User: What surface of the target does this nanobody cover? The target is a 14.7 kDa archaeal ribonuclease H-like protein.

Target sequence: MLNVHIDGASRGNPGLSAIGIIIMKDDKVIKEHGEFIGVKTNNQAEYEALRRALEICSDLDREVNILSDSELLINQRNLKYRIRSQELKILSRQIAALEKNYDKITYKHVPRSKNRRADYLANKALDEYQRSNQFEYIDPN

Starting nanobody: QVQLVESGGGLVQAGGSLRLSCAASGFKYRPLLAYWYRQAPGKEREWVAAIEWALGFTEYADSVKGRFTISRDNAKNTVYLQMNSLKPEDTAVYYCYVISRGEYWGQGTQVTVSA

Here is the predicted structure of the unmutated complex.
């Protein structure tokens, strides 16, 4: 059974976005993943983090606990909230297809203070993107 | 001095099309992000479309997805919004918003869609 911390970060809503994923087994980190994902809303970034985590974990274990500080994501996956956004509906269907590869999935909300490592990876990916695409001086004429 | 100048607005019948342009001048640094926002009378300004400059990633508000296309031309430092299948509810002042080293707003262009 895996304990998977996920975070989606967006600098603006929508804005430059990245995801962070920490995969743990037996209280040991077995994989870390940070990835720039383009321009997304805050909620899209959280859903992209989940989708990517389920893709990665499908080769690792059939039982996973997903941990997120996004109340919206967790409540929507536990069927407490309806999904109104067309883009989030598309992501939700992709996630539902990935869930079929698992014997057990749980979705648990955690406070942001308990999700710092996933948050760090998302922000590191954003910082790296911005450094690689640092403002290039151009002639204003 | 950085300037953003929108053009291409006007009056159009429902179902019609318009192409908005936002010409950027005076930038010392390449843009990171460009957006189109709109503001209808009596409503708050709302985001419409966004483009990430270097790699061309785009995102759209649900209300315009499939009908509007944002693009940019690096050589001309210009952002475009192609608006198709226009509806009366698309009536608004449309604003260009660019993030580079600073944040810059255009003065807006009026789009009016008649029934």
């Amino acid at each position: 059974m895996l304990n998977v911390h996920i975070d989606g970060a967006s600098r603006g809503n929508p804005g430059l976005s990245a995801i962070g994923i920490i995969i743990m087994k037996d209280d040991k980190v077995i994989k870390e993943h940070g990835e720039f994902i383009g321009v997304k809303t805050n909620n899209q970034a959280e859903y992209e983090a989940l989708r990517r985590a389920l893709e990665i974990c499908s080769d690792l274990d059939r039982e996973v606990n997903i941990l997120s500080d996004s109340e919206l994501l967790i409540n929507q996956r536990n069927l407490k909230y309806r999904i109104r956004s067309q883009e989030l509906k598309i992501l939700s269907r992709q996630i539902a297809a990935l869930e079929k590869n698992y014997d057990k999935i749980t979705y648990k909300h955690v406070p942001r203070s308990k999700n710092r490592r996933a948050d760090y990876l998302a922000n590191k990916a954003l910082d790296e993107y911005q450094r690689s695409n640092q403002f290039e001086y151009i002639d204003p004429n | 001095q950085v300037q953003l100048v929108e053009s291409g607005g006007g009056l159009v019948q429902a179902g019609g099309s318009l192409r908005l342009s936002c010409a950027a001048s005076g930038f010392k640094y390449r843009p990171l992000l460009a957006y189109w926002y709109r503001q209808a009378p009596g409503k708050e300004r709302e985001w419409v479309a966004a483009i990430e400059w270097a790699l061309g990633f785009t995102e759209y508000a649900d209300s315009v997805k499939g009908r509007f296309t944002i693009s940019r031309d690096n050589a001309k430092n210009t952002v475009y919004l192609q608006m198709n299948s226009l509806k009366p509810e698309d009536t608004a002042v449309y604003y260009c918003y660019v993030i580079s080293r600073g944040e810059y707003w255009g003065q807006g262009t009026q789009v009016t869609v008649s029934a």

Advisor: It covers the target's Pro14 and Leu16, a strand from Phe36 to Lys40, helix residues including Glu87 and Tyr129, and the tail around Phe135. Numbering runs sequentially along each chain, without an antibody scheme. All structures and binding effects here are computed, not measured, and may be mistaken. Each candidate is compared with the reference, the best design so far.

User: Judge the Lys28Ile and Glu52Trp candidate: does binding drop?

Advisor: Yes, predicted binding drops sharply. In CDR1, the binder's Lys28 forms a backbone hydrogen bond with target Ile138. In CDR2, Glu52 lies against target Val39 and hydrogen-bonds to Tyr129. The candidate has no reliable pose. Tryptophan may be too bulky to replace that polar contact, but either mutation could be responsible.

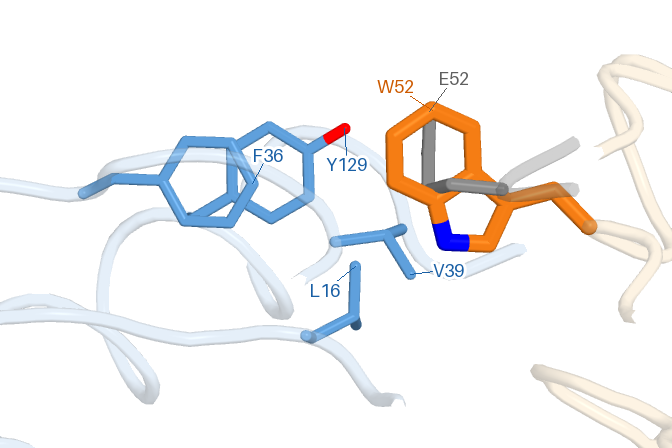
Glu52Trp near Leu16, Phe36, Val39 and Tyr129, with the old side chain gray, the new one orange and target residues blue. Dashes in these pictures mark polar contacts in a single prediction; the text goes by what most predictions agree on, which may be fewer bonds.

User: Does Arg30His with Ala50Gln raise, lower or preserve binding?

Advisor: It lowers predicted binding greatly. The binder's Arg30, in CDR1, makes a salt bridge and a backbone hydrogen bond with target Glu136, while Ala50, in CDR2, grazes target Pro14 and Val39. No dependable pose emerges. Histidine is shorter and mostly uncharged, and glutamine needs more room than alanine, so both are plausible causes.

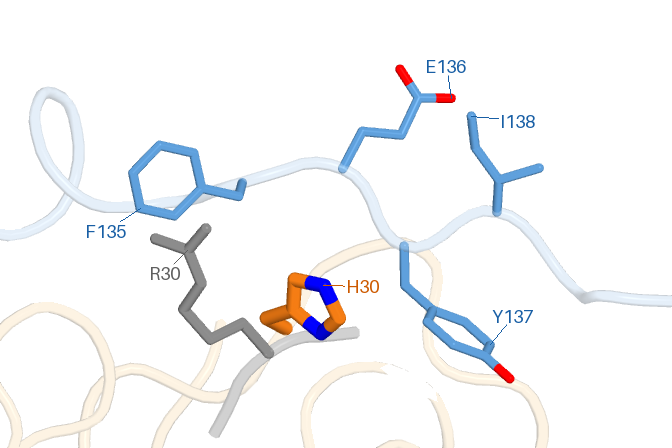
Arg30His beside the target's Phe135, Glu136 and Tyr137.

User: Does Glu59Tyr give better affinity than the reference has?

Advisor: No, much poorer predicted affinity. The binder's Glu59, in CDR2, rests on target Val39 and hydrogen-bonds to Gln44, though it sits near the like-charged Glu87. Tyrosine removes that repulsion, yet the candidate finds no convincing placement, suggesting that the ring fits badly.

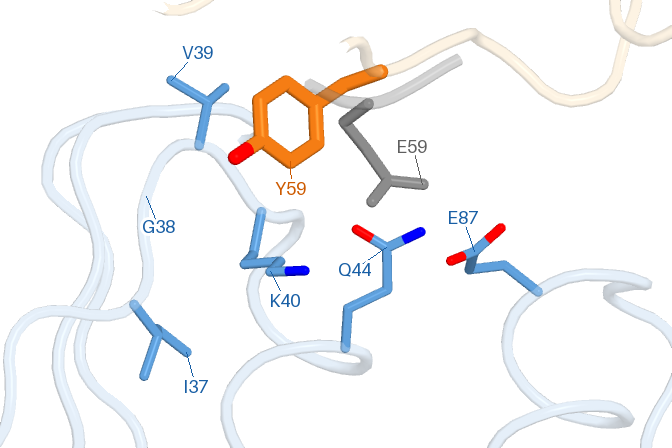
Glu59Tyr among the target's Val39, Lys40, Gln44 and Glu87.

User: Can you tell me whether Leu33Tyr damages the interface?

Advisor: Yes, binding is expected to suffer badly. The binder's Leu33, in CDR1, makes a hydrophobic contact with target Leu16. With tyrosine the pose becomes uncertain, perhaps because a larger, hydroxyl-tipped ring cannot settle where leucine does.

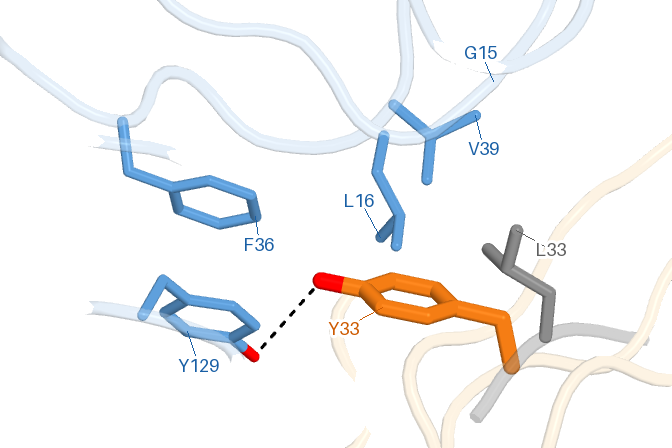
Leu33Tyr near the target's Gly15, Leu16 and Val39.

User: Does the Glu59Asp candidate lose affinity?

Advisor: Yes, predicted affinity is lost, though less severely than with tyrosine. There is again no trustworthy pose. Aspartate keeps the negative charge but is one carbon shorter, so it may reach target Val39 and Gln44 less well.

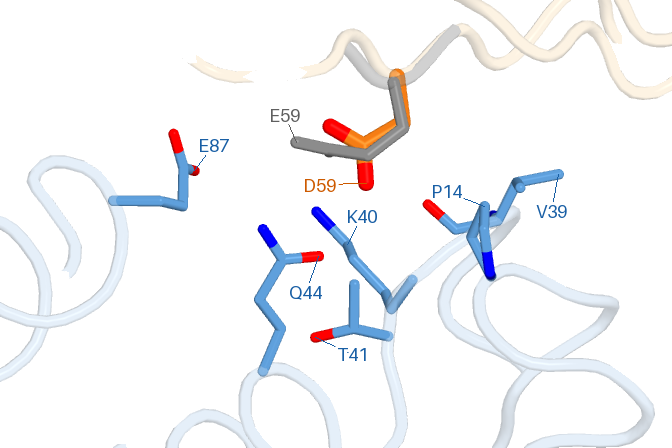
Glu59Asp with the target's Val39, Lys40, Gln44 and Glu87.

User: Judge Phe57Leu with Arg101Lys: does binding drop?

Advisor: No, predicted binding climbs, and this becomes the reference. In CDR2, Phe57 contacts target Phe36 and Gly38, whereas leucine keeps only Gly38. In CDR3, lysine meets target Gln134 where arginine meets Phe135. The binder's Lys28 gains a backbone hydrogen bond with target Tyr137, and Arg30 settles against Phe135 while losing its Glu136 salt bridge. The smaller side chains may let CDR1 sit differently along the tail, but their contributions cannot be separated.

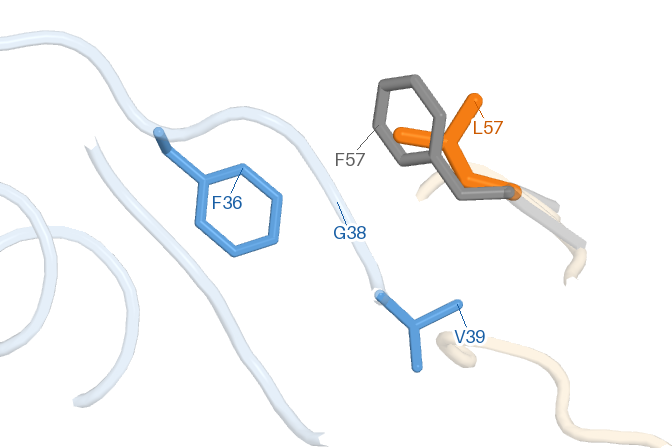
Phe57Leu over the target's Phe36, Gly38 and Val39.

User: Does Leu32Tyr with Leu55Ile raise, lower or preserve binding?

Advisor: It lowers it steeply in the prediction. The binder's Leu32, in CDR1, nestles against target Gln130, Asn133 and Gln134, while Leu55, in CDR2, only brushes target Phe36. The candidate cannot be placed with confidence. Crowding by tyrosine seems likelier to matter, though isoleucine's branching could also disturb CDR2.

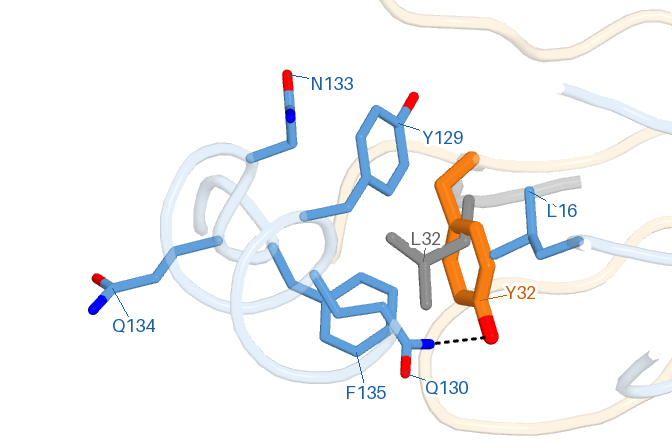
Leu32Tyr beside the target's Gln130, Asn133 and Gln134.

User: Does Phe27Met give better affinity than the reference has?

Advisor: No, about equal predicted affinity, so the reference stays. Either side chain at this CDR1 position makes only glancing contact with target Tyr137, which may explain the tolerance. Contacts from binder Leu32, Glu52 and Ala54 to target Gln130, Leu16 and Asn133, respectively, disappear without evident cost.

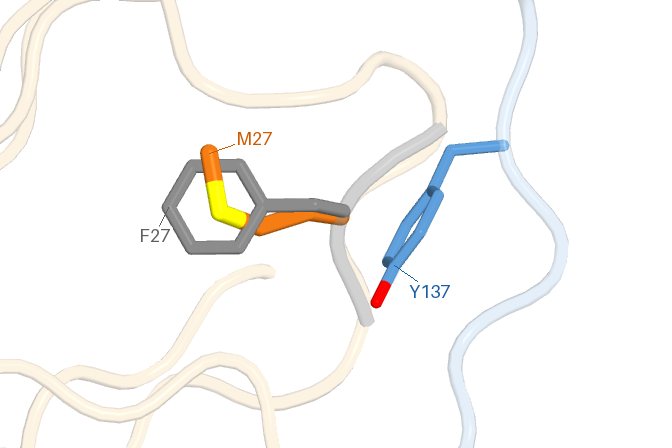
Phe27Met next to the target's Tyr137.

User: Would Tyr35Ile damage the interface?

Advisor: No, it is predicted to benefit binding greatly, and it joins the reference. The binder's Tyr35, in CDR1, presses on target Pro14 and hydrogen-bonds to its backbone, whereas isoleucine hardly reaches it. The gains appear elsewhere: binder Tyr29 meets target Gln134, Leu32 meets Tyr129, and framework Trp47 meets Thr41. Removing the ring may let the surrounding surface sit closer, outweighing the lost hydrogen bond.

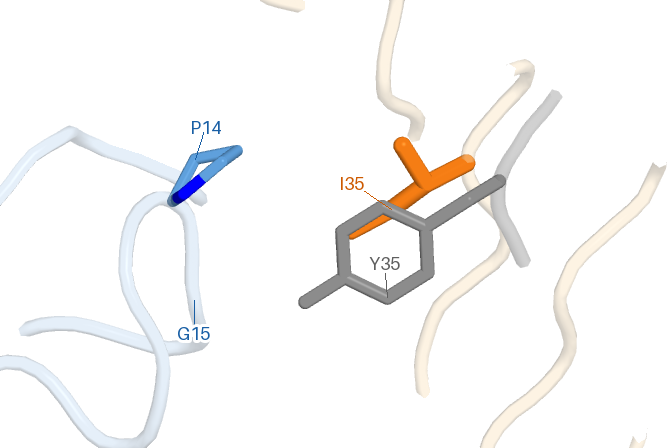
Tyr35Ile facing the target's Pro14 and Gly15.

User: Does the candidate with Glu52Ile and Leu57Phe lose affinity?

Advisor: Yes, a great deal of predicted affinity is lost. Isoleucine at 52 still contacts target Leu16 and Phe36 and adds Gly38 and Val39, but it cannot hydrogen-bond to Tyr129. The restored Phe57 only skims target Gly38 and Val39. Binder Leu32 and Trp47 lose their new contacts, and Glu59 loses a salt bridge with target Lys40. Extra hydrophobic contact may not repay the missing hydrogen bond, although undoing Phe57Leu could contribute too.

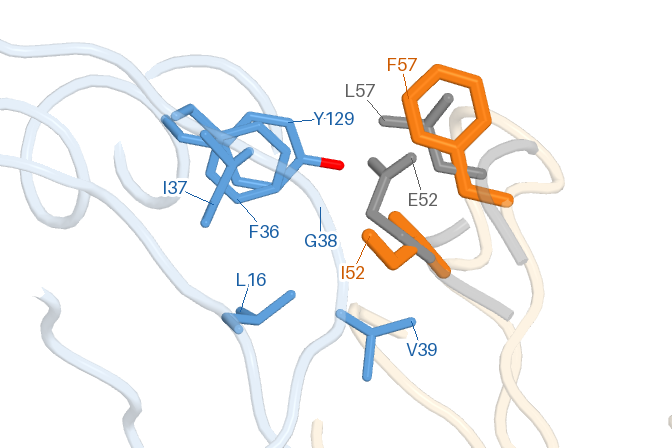
Glu52Ile and Leu57Phe near the target's Leu16, Phe36, Gly38, Val39 and Tyr129.

User: Judge Glu59Leu with Ser100Thr: does binding drop?

Advisor: No, modelled binding climbs, and both mutations enter the reference. Leu59 gives up glutamate's bonds to target Lys40 and Gln44, but lies against Pro14, Val39 and Lys40 and carries no charge to repel Glu87. It plausibly offers useful packing that aspartate lacks, without tyrosine's bulk. Thr100, in CDR3, grazes target Gln134 just as serine does, though a contribution from it cannot be excluded. Framework Asn77 gains contact with target Tyr137, while binder Tyr29 loses Gln134 and Phe135.

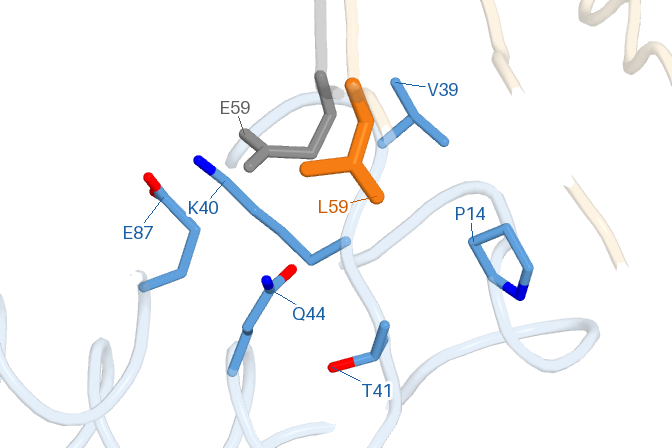
Glu59Leu among the target's Pro14, Val39, Lys40, Gln44 and Glu87.

User: Does Leu32Pro with Leu33Arg raise, lower or preserve binding?

Advisor: It lowers computed binding drastically. In the reference, binder Leu32 touches target Leu16 and Asn133, and Leu33 covers Gly15, Leu16 and Val39. No credible pose remains. Proline may distort CDR1, and arginine would bring a charge to a nonpolar patch. Either could be enough.

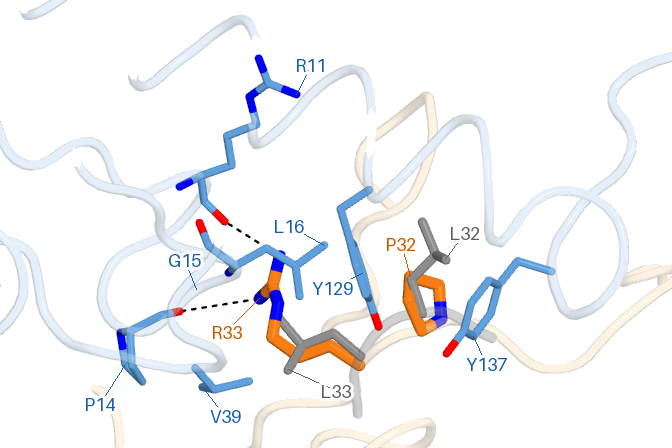
Leu32Pro and Leu33Arg near the target's Gly15, Leu16, Val39 and Tyr129.

User: Do Ala54Leu and Thr58Arg give better affinity than the reference has?

Advisor: No, poorer predicted affinity. Both lie in CDR2. Leucine turns alanine's faint touch on target Tyr129 into real packing, while arginine, like threonine, scarcely reaches target Val39. However, binder Tyr29 loses contact with target Glu136, and Arg30 loses its backbone hydrogen bond with Phe135. The added bulk may loosen CDR1's hold on the tail.

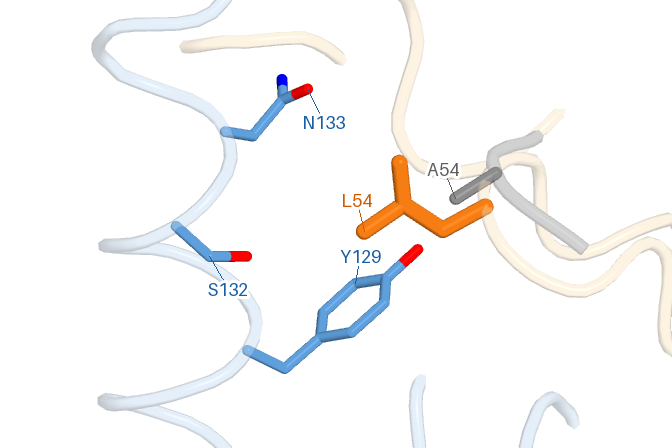
Ala54Leu beside the target's Tyr129, Ser132 and Asn133.

User: Can you tell me whether Ala50Arg with Leu59Phe damages the interface?

Advisor: Yes, binding is expected to suffer heavily. Arg50 contacts target Val39 as alanine does, but Phe59 keeps none of leucine's steady contacts, and the pose shifts. Binder Tyr29, Tyr97 and Ile99 find target Gln134, Arg11 and Leu16, respectively, while Leu32 loses Leu16, Leu33 loses Gly15 and Trp47 loses Thr41. Two larger side chains near Val39 probably push the binder out of place.

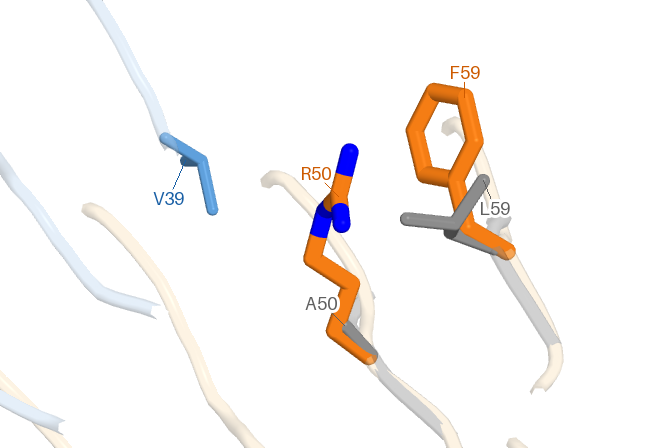
Ala50Arg and Leu59Phe near the target's Val39, with the old binder laid onto the new pose.

User: Does the candidate with Phe27Leu and Ile35Glu lose affinity?

Advisor: Yes, predicted affinity falls a long way. Leu27 stays marginal, brushing target Tyr137 but no longer Asp139. Glu35 just reaches target Pro14 and Gly15, and binder Trp47 loses Thr41. These small contact changes hardly explain the loss. Since position 27 tolerates methionine, the likelier cause is an unpartnered charge at 35.

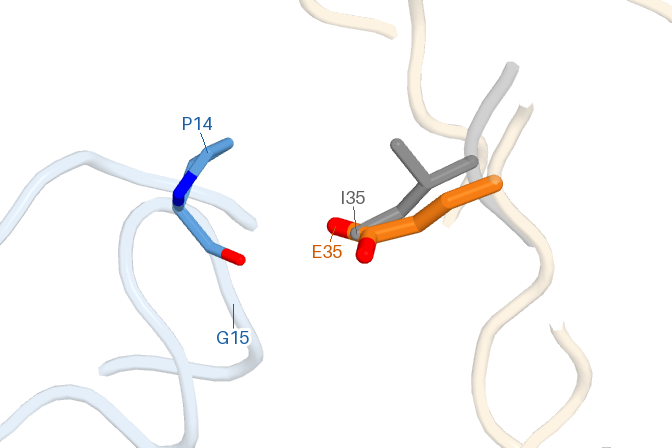
Ile35Glu facing the target's Pro14 and Gly15.

User: Which design comes out best overall?

Advisor: The one carrying Tyr35Ile, Phe57Leu, Glu59Leu, Ser100Thr and Arg101Lys. It has a confidently modelled interface and is predicted to bind far better than the starting nanobody.

Final sequence: QVQLVESGGGLVQAGGSLRLSCAASGFKYRPLLAIWYRQAPGKEREWVAAIEWALGLTLYADSVKGRFTISRDNAKNTVYLQMNSLKPEDTAVYYCYVITKGEYWGQGTQVTVSA

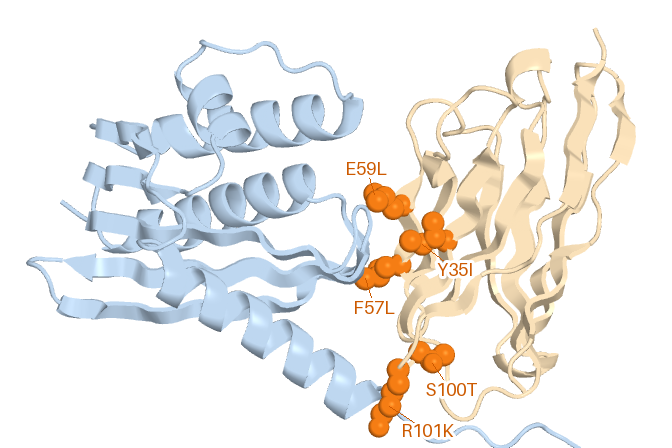
The whole final complex, with the target pale blue, the binder pale orange and side chains that differ from the start as orange spheres.

User: What does this target want from a binder?

Advisor: The predictions favor moderately sized aliphatic side chains over the target's Pro14, Leu16 and Val39: leucine at binder positions 32, 33 and 59, with a small alanine at 50 and Trp47 against Pro14 and Thr41. Isoleucine at 35 is the clearest single gain, apparently by leaving room. Leu57 with Lys101 is favored as a pair.

The best design also keeps specific polar contacts. Binder Glu52 hydrogen-bonds to target Tyr129, the backbones of Lys28 and Arg30 pair with target Tyr137 and Phe135, and framework Asp62 and Lys65 engage target Gln86 and Glu87.

The predictions disfavor tyrosine at binder positions 33, 35 and 59, and aspartate at 59. With less certainty, because those mutations come in pairs, they also argue against replacing Leu32 or Glu52, enlarging Ala50 or Ala54, and placing a charge at 33 or 35.